Client: How does a small protein grip a site that combines greasy helical surfaces with a strand edge whose polar backbone needs hydrogen-bond partners? My target is 7990_t:CDS:1 from Funneliformis, and I have a 68-residue minibinder.

Target: MYINSLETRIQANGKFPVPLKGESYFHHHQPVKFHATIEGTPLIITSEAGEIFLTDKRIIFIARKPSPIDDFENFQIMLEDITSSILFPSKKDTFSVNVTLRSGIEIIMSFSYEKDHLEDKKIFEAYYGMLVAQASQGDQSNDDDKDPLLQSSAIFEHLILKSNRESILESDTRQEFR

Starting binder: HFSDIHLLVLLLLDDGSVYEIDLILESNESYNRAIRRLRRIIKETDEKHIRDAAKILLMVAKYLWSQQ

Predicted structure:
Amino acid sequence: MYINSLETRIQANGKFPVPLKGESYFHHHQPVKFHATIEGTPLIITSEAGEIFLTDKRIIFIARKPSPIDDFENFQIMLEDITSSILFPSKKDTFSVNVTLRSGIEIIMSFSYEKDHLEDKKIFEAYYGMLVAQASQGDQSNDDDKDPLLQSSAIFEHLILKSNRESILESDTRQEFR
Amino acid sequence: HFSDIHLLVLLLLDDGSVYEIDLILESNESYNRAIRRLRRIIKETDEKHIRDAAKILLMVAKYLWSQQ
Repeated sequence: MYINSLETRIQANGKFPVPLKGESYFHHHQPVKFHATIEGTPLIITSEAGEIFLTDKRIIFIARKPSPIDDFENFQIMLEDITSSILFPSKKDTFSVNVTLRSGIEIIMSFSYEKDHLEDKKIFEAYYGMLVAQASQGDQSNDDDKDPLLQSSAIFEHLILKSNRESILESDTRQEFR
Repeated sequence: HFSDIHLLVLLLLDDGSVYEIDLILESNESYNRAIRRLRRIIKETDEKHIRDAAKILLMVAKYLWSQQ
């Protein structure tokens, strides 16, 4: 787990992750509430609202507001670093997992979606299961290309446009049909 | 109407362009079209990253649709 070390680019509508070479983005959602504990430590990480990204290489979270206590802004977990991932029961709007990393660090974390976005949480959960399983079976190791020189603004523009249009349309549609 | 299943995958290609797969699964017809499209991509693409992403998307689409 890497905390506050995420490379981002500023686009018209905010900060977005700088993509890794050959990285495919499967899920992006906001707002998401985050909670995590690191086993064997007093460390607790929380955010009331942020953005989650799931790729074939990593899990990314970007808090909308830095924590005033510990300056928590973002984290990333490389999927290749996950040696064990155990989902456990939680509320319908919450994805909860116990993750063990190659370093031996154990993280208990939860991502909570809004009630009217339960389908987005189900989509995240499905991708998480498939991508973590793929990372444990194959050597999707493209981390020898961690160099950010391959950045392109094109994927950021697509993310911004899709996210803004989907958020606006979904909100308006739900209001009309409720 | 509820938005049923919307799946969007974005890939950065080696030439700096963005490859997009955007699926909306709201009926058996749209689901069948999406599955055929993904199978065609998997069969025909020369890009390993696109093939791998399309395989993941295929498995996830089938799983989510089966839960309807």

Consultant: It has to reconcile both kinds of chemistry. The structures and binding effects here all come from computation, not measurement. Each variant is compared with the parent sequence, meaning the best design so far.

Client: Binder L12, on the first strand, rests against target P19 and S152. Is L12H good or bad for binding?

Consultant: Good, by prediction, so it enters the parent sequence. H12 keeps target P19, trades S152 for Y25, and forms a backbone-to-backbone hydrogen bond with target E23. The flat, polar ring may suit this spot and help the backbones align.

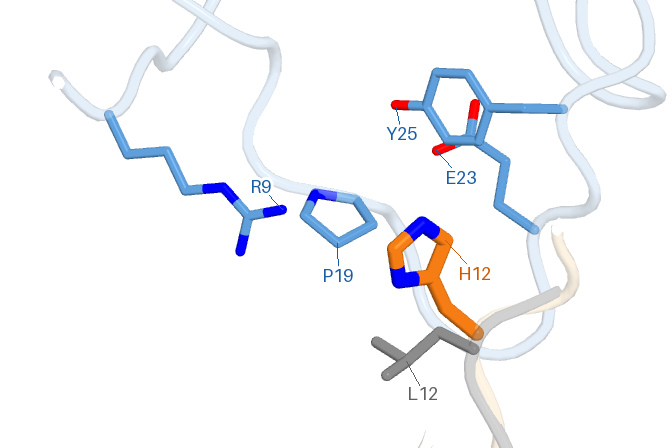
L12H near target R9, P19, E23 and Y25, with the old side chain gray, the new one orange and target residues blue. Here and below, any dashes link polar atoms that lie close in one sampled model; the description keeps to bonds found in a majority of the models.

Client: Binder I5, on the same strand, has no lasting target contact. Would I5Y bind weaker or stronger?

Consultant: Stronger, the model predicts, and it is kept. Y5 lies against target E119 and I123, probably because the longer aromatic side chain spans a gap that isoleucine cannot. Elsewhere, binder K48 gains a salt bridge to target D144, while binder L7 loses target Y127.

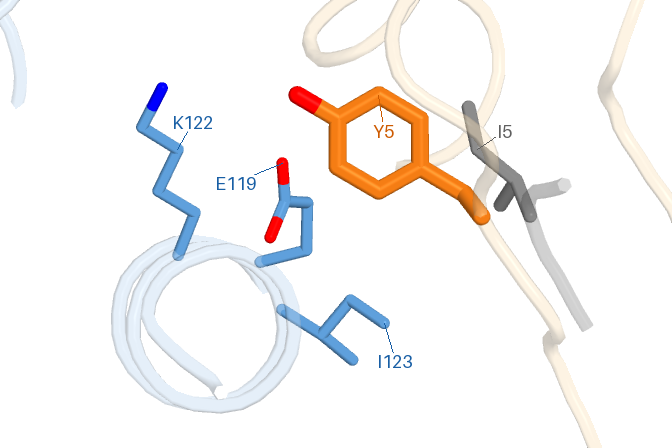
I5Y with target E119, K122 and I123.

Client: Binder D4, in a loop, only grazes target E119. Does D4V tighten or loosen the modelled complex?

Consultant: It tightens it, and V4 carries forward. Valine also only grazes E119, while the K48 salt bridge disappears and binder I56 loses target Q134. The contacts don't explain the gain, though removing a negative charge near a glutamate may ease repulsion.

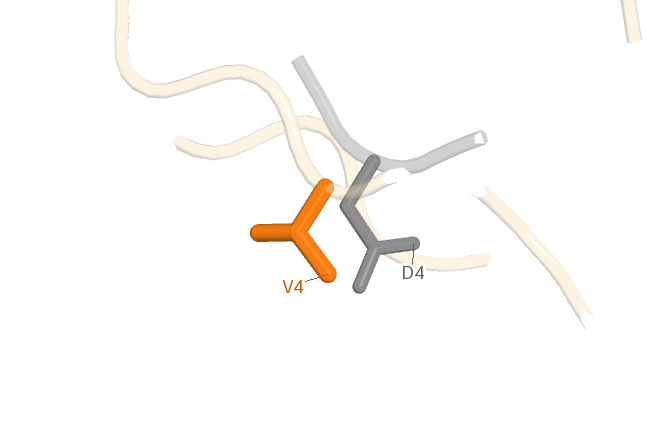
D4V, with no target residue near enough to draw.

Client: Binder L7, on the first strand, sits against target I123. Is the binder worse after L7A?

Consultant: Yes, it is predicted to bind far worse, so L7 stays. Alanine loses I123 and merely brushes target Y127, although binder L57 now meets Y127. A methyl group probably cannot fill the hydrophobic space that leucine occupies.

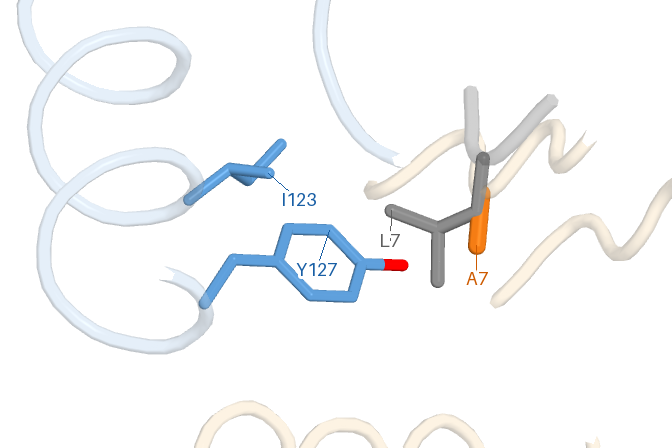
L7A with target I123 and Y127.

Client: Binder L58, on the second helix, makes no consistent target contact. Is L58E good or bad?

Consultant: Very bad, by prediction, and L58 stays. The model cannot place this variant reliably, so its contacts are unknown. A charge here may disrupt the binder's own hydrophobic packing.

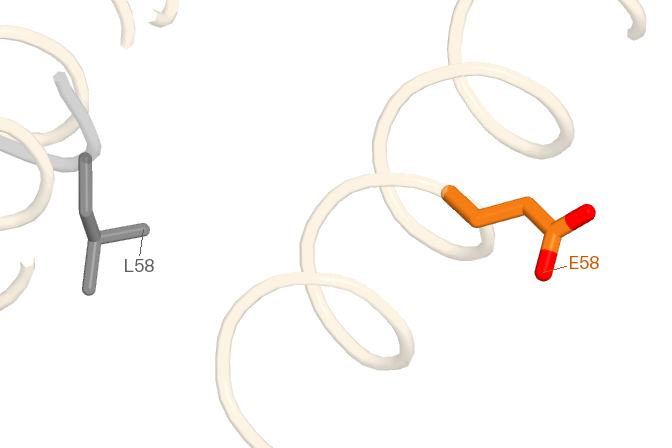
L58E overlaid on the parent's pose, with no target residue near enough to draw.

Client: Binder L11, on the first strand, lightly touches target E23 and S24. Would L11I bind weaker or stronger?

Consultant: Stronger is the prediction, and I11 joins the parent sequence. The same light contacts persist, the binder shifts, and binder K55 loses target L149. That doesn't explain the gain, but beta-branched isoleucine favors strands and may steady this one.

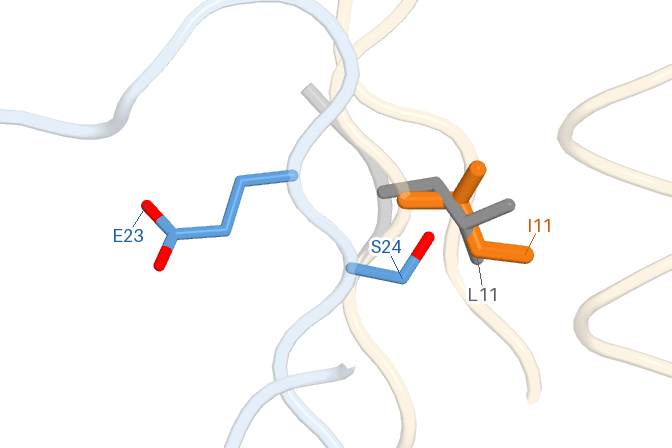
L11I with target E23 and S24.

Client: With binder I11 just skimming those same residues, does I11K tighten or loosen the complex?

Consultant: It loosens the modelled complex greatly, so I11 remains. Lysine hydrogen-bonds to the backbone of target G22, the pose moves, and binder H12 meets target F16. However, H12 loses its backbone bond to target E23, and binder H49 loses G22. The new bond seems to come at the expense of more useful backbone pairing.

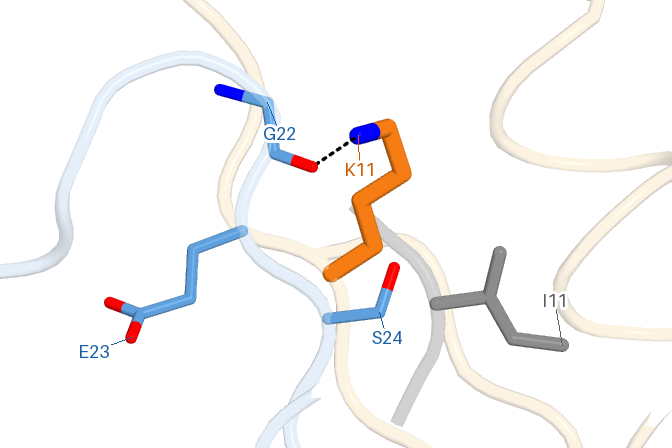
I11K with target G22, E23 and S24.

Client: Binder R40, on the first helix, has no regular partner on the target. Is the binder worse after R40K?

Consultant: No, predicted binding is about the same, and the parent sequence stands. The pose shifts, but lysine finds no partner either. It keeps the positive charge and presumably changes little.

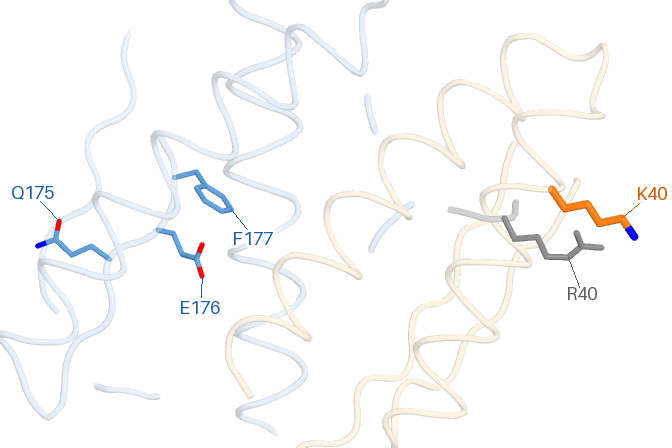
R40K with target Q175, E176 and F177.

Client: Binder Y5 now lies against target E119, K122 and I123. Is Y5T good or bad?

Consultant: Bad, in the model, so Y5 is retained. Threonine scarcely reaches E119. As the binder shifts, its S3 loses target E119 and its L64 loses target K122. Binder H12 gains a backbone bond to target G22, and binder D14 meets target K21, evidently without compensating. Like isoleucine, threonine is probably too short.

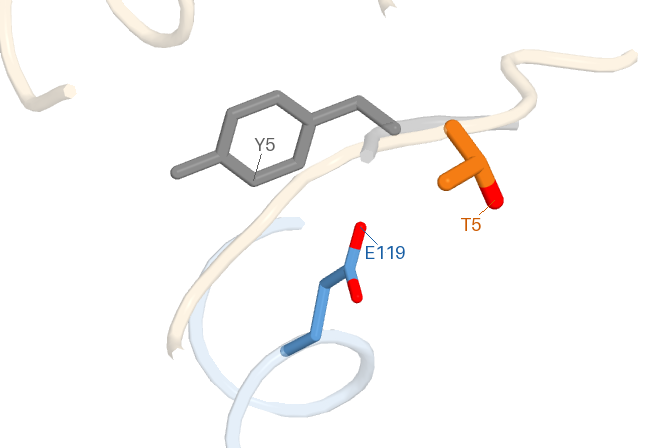
Y5T with target E119.

Client: Binder R33, on the first helix, holds no stable target contact. Would R33Y bind weaker or stronger?

Consultant: Probably neither; the predictions are roughly equal, and R33 stays. Despite a changed pose, tyrosine doesn't engage the target, which suggests that a ring helps only with a surface in reach.

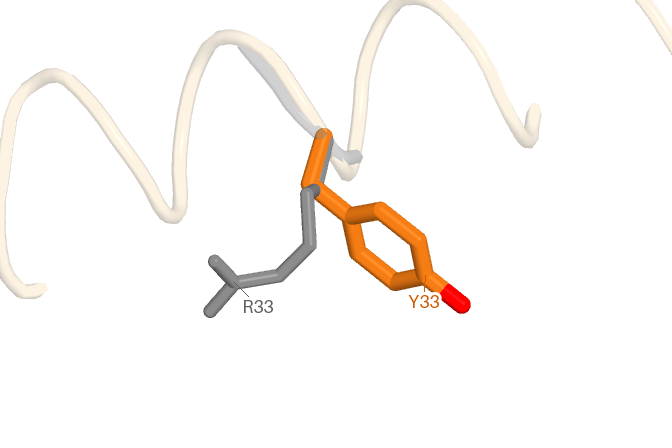
R33Y, with no target residue near enough to draw.

Client: Binder I35, on that helix, also lacks a persistent target contact. Does I35H tighten or loosen the complex?

Consultant: Neither; modelled binding is essentially unchanged, and I35 stays. Histidine adds no contact, and the position appears to tolerate a more polar residue.

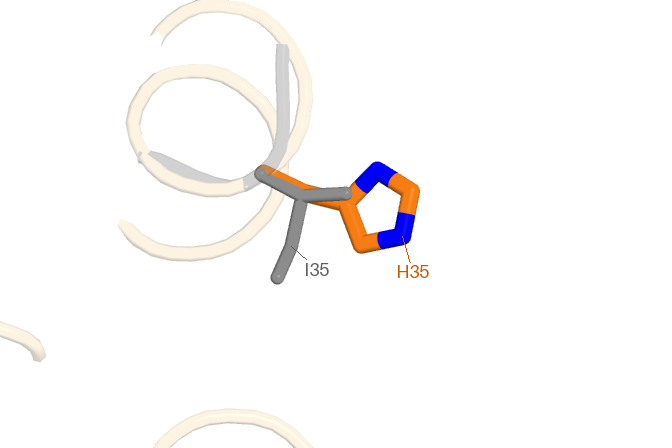
I35H, with no target residue near enough to draw.

Client: Binder H6, on the first strand, brushes target I123. Is the binder worse after H6G?

Consultant: No, it is expected to bind about the same, and the substitution isn't kept. Glycine still brushes I123, while binder K55 and M59 pick up target L149 and S153, respectively. The histidine side chain apparently contributes little, unlike its neighbors Y5 and L7.

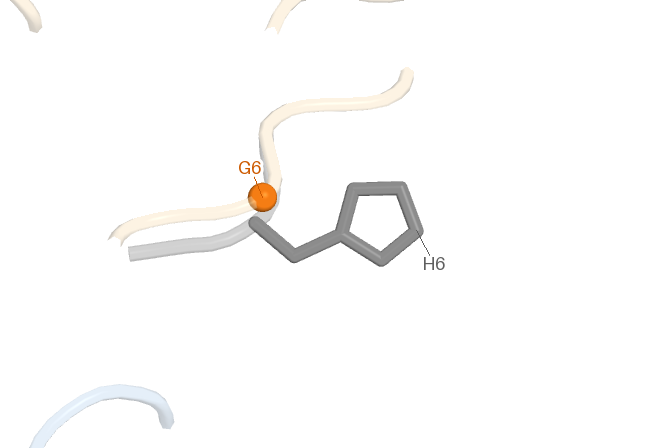
H6G, with no target residue near enough to draw.

Client: Back at binder R40, which has no steady hold on the target, is R40T good or bad?

Consultant: Neither, by prediction, so R40 remains. Threonine makes no lasting contact. Taken with R40K, this suggests that neither length nor charge matters much here.

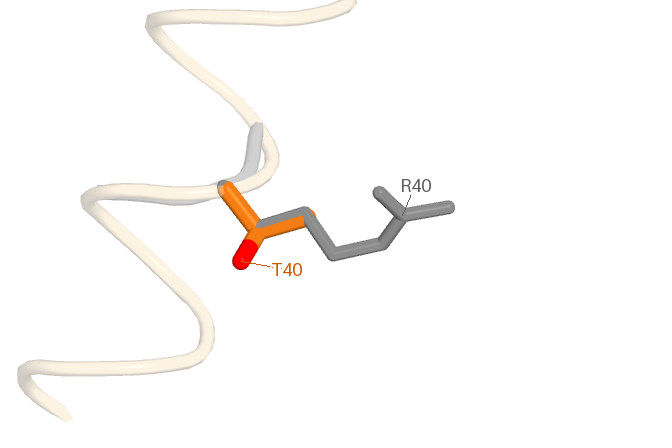
R40T, with no target residue near enough to draw.

Client: Binder E44, on the first helix, has no settled target contact. Would E44L bind weaker or stronger?

Consultant: Computed binding is roughly equal, and E44 stays. Leucine doesn't settle against the target either, so its hydrophobic surface probably goes unused.

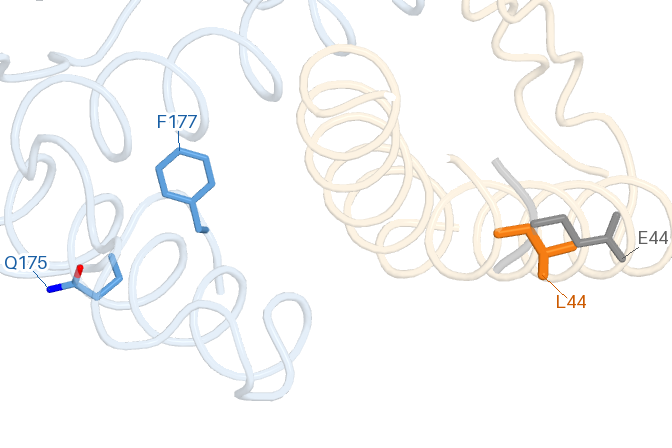
E44L with target Q175 and F177.

Client: Binder R36, also on the first helix, doesn't consistently touch the target. Does R36Y tighten or loosen the complex?

Consultant: Neither, in the model, and R36 stays. Tyrosine forms no durable contact, which fits a helix lying outside the main interface.

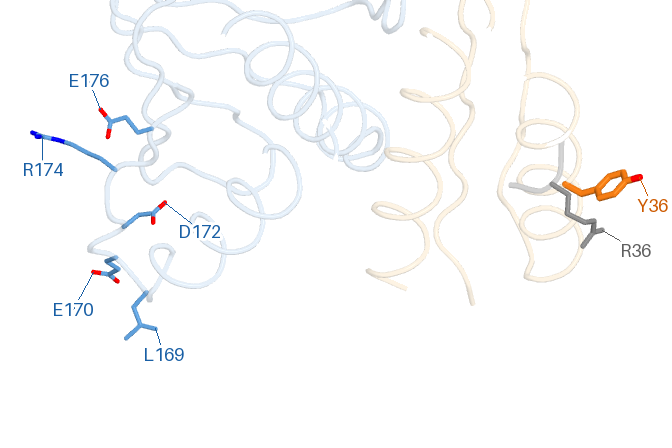
R36Y with target L169, E170, D172, R174 and E176.

Client: Which design comes out best overall?

Consultant: The one carrying D4V, I5Y, L11I and L12H. It is predicted to bind far better than the start, and its interface is modelled with confidence.

Final binder: HFSVYHLLVLIHLDDGSVYEIDLILESNESYNRAIRRLRRIIKETDEKHIRDAAKILLMVAKYLWSQQ

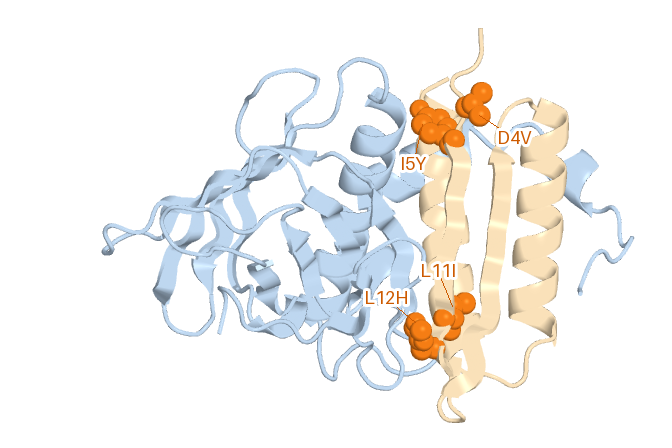
The final complex, with the target pale blue, the binder pale orange and side chains that differ from the start as orange spheres.

Client: What does this target want from a binder?

Consultant: The predictions favor a strand that offers both backbone pairing and hydrophobic packing. Binder L10 and H12 bond to the backbones of target Y25 and E23, with H12 also resting on P19. Binder position 5 favors a long aromatic side chain against target E119, K122 and I123, and position 7 a sizable aliphatic one against I123, while binder V9 covers target F26. Valine at binder position 4 and isoleucine at 11 are preferred despite little contact.

The second helix supplies a largely nonpolar face, though no variant tests it directly. Binder A53 meets target F26; binder I56 meets F26, Y127 and L131; and binder M59 meets M130 and L149. Binder V60, Y63 and L64 gather around target A126, with Y63 reaching target F156, L159 and I160.

The predictions argue against shrinking binder Y5 or L7, putting lysine at 11, or putting glutamate at 58, even though L58 has no regular target contact. The substitutions tried on the first helix offer no predicted gain.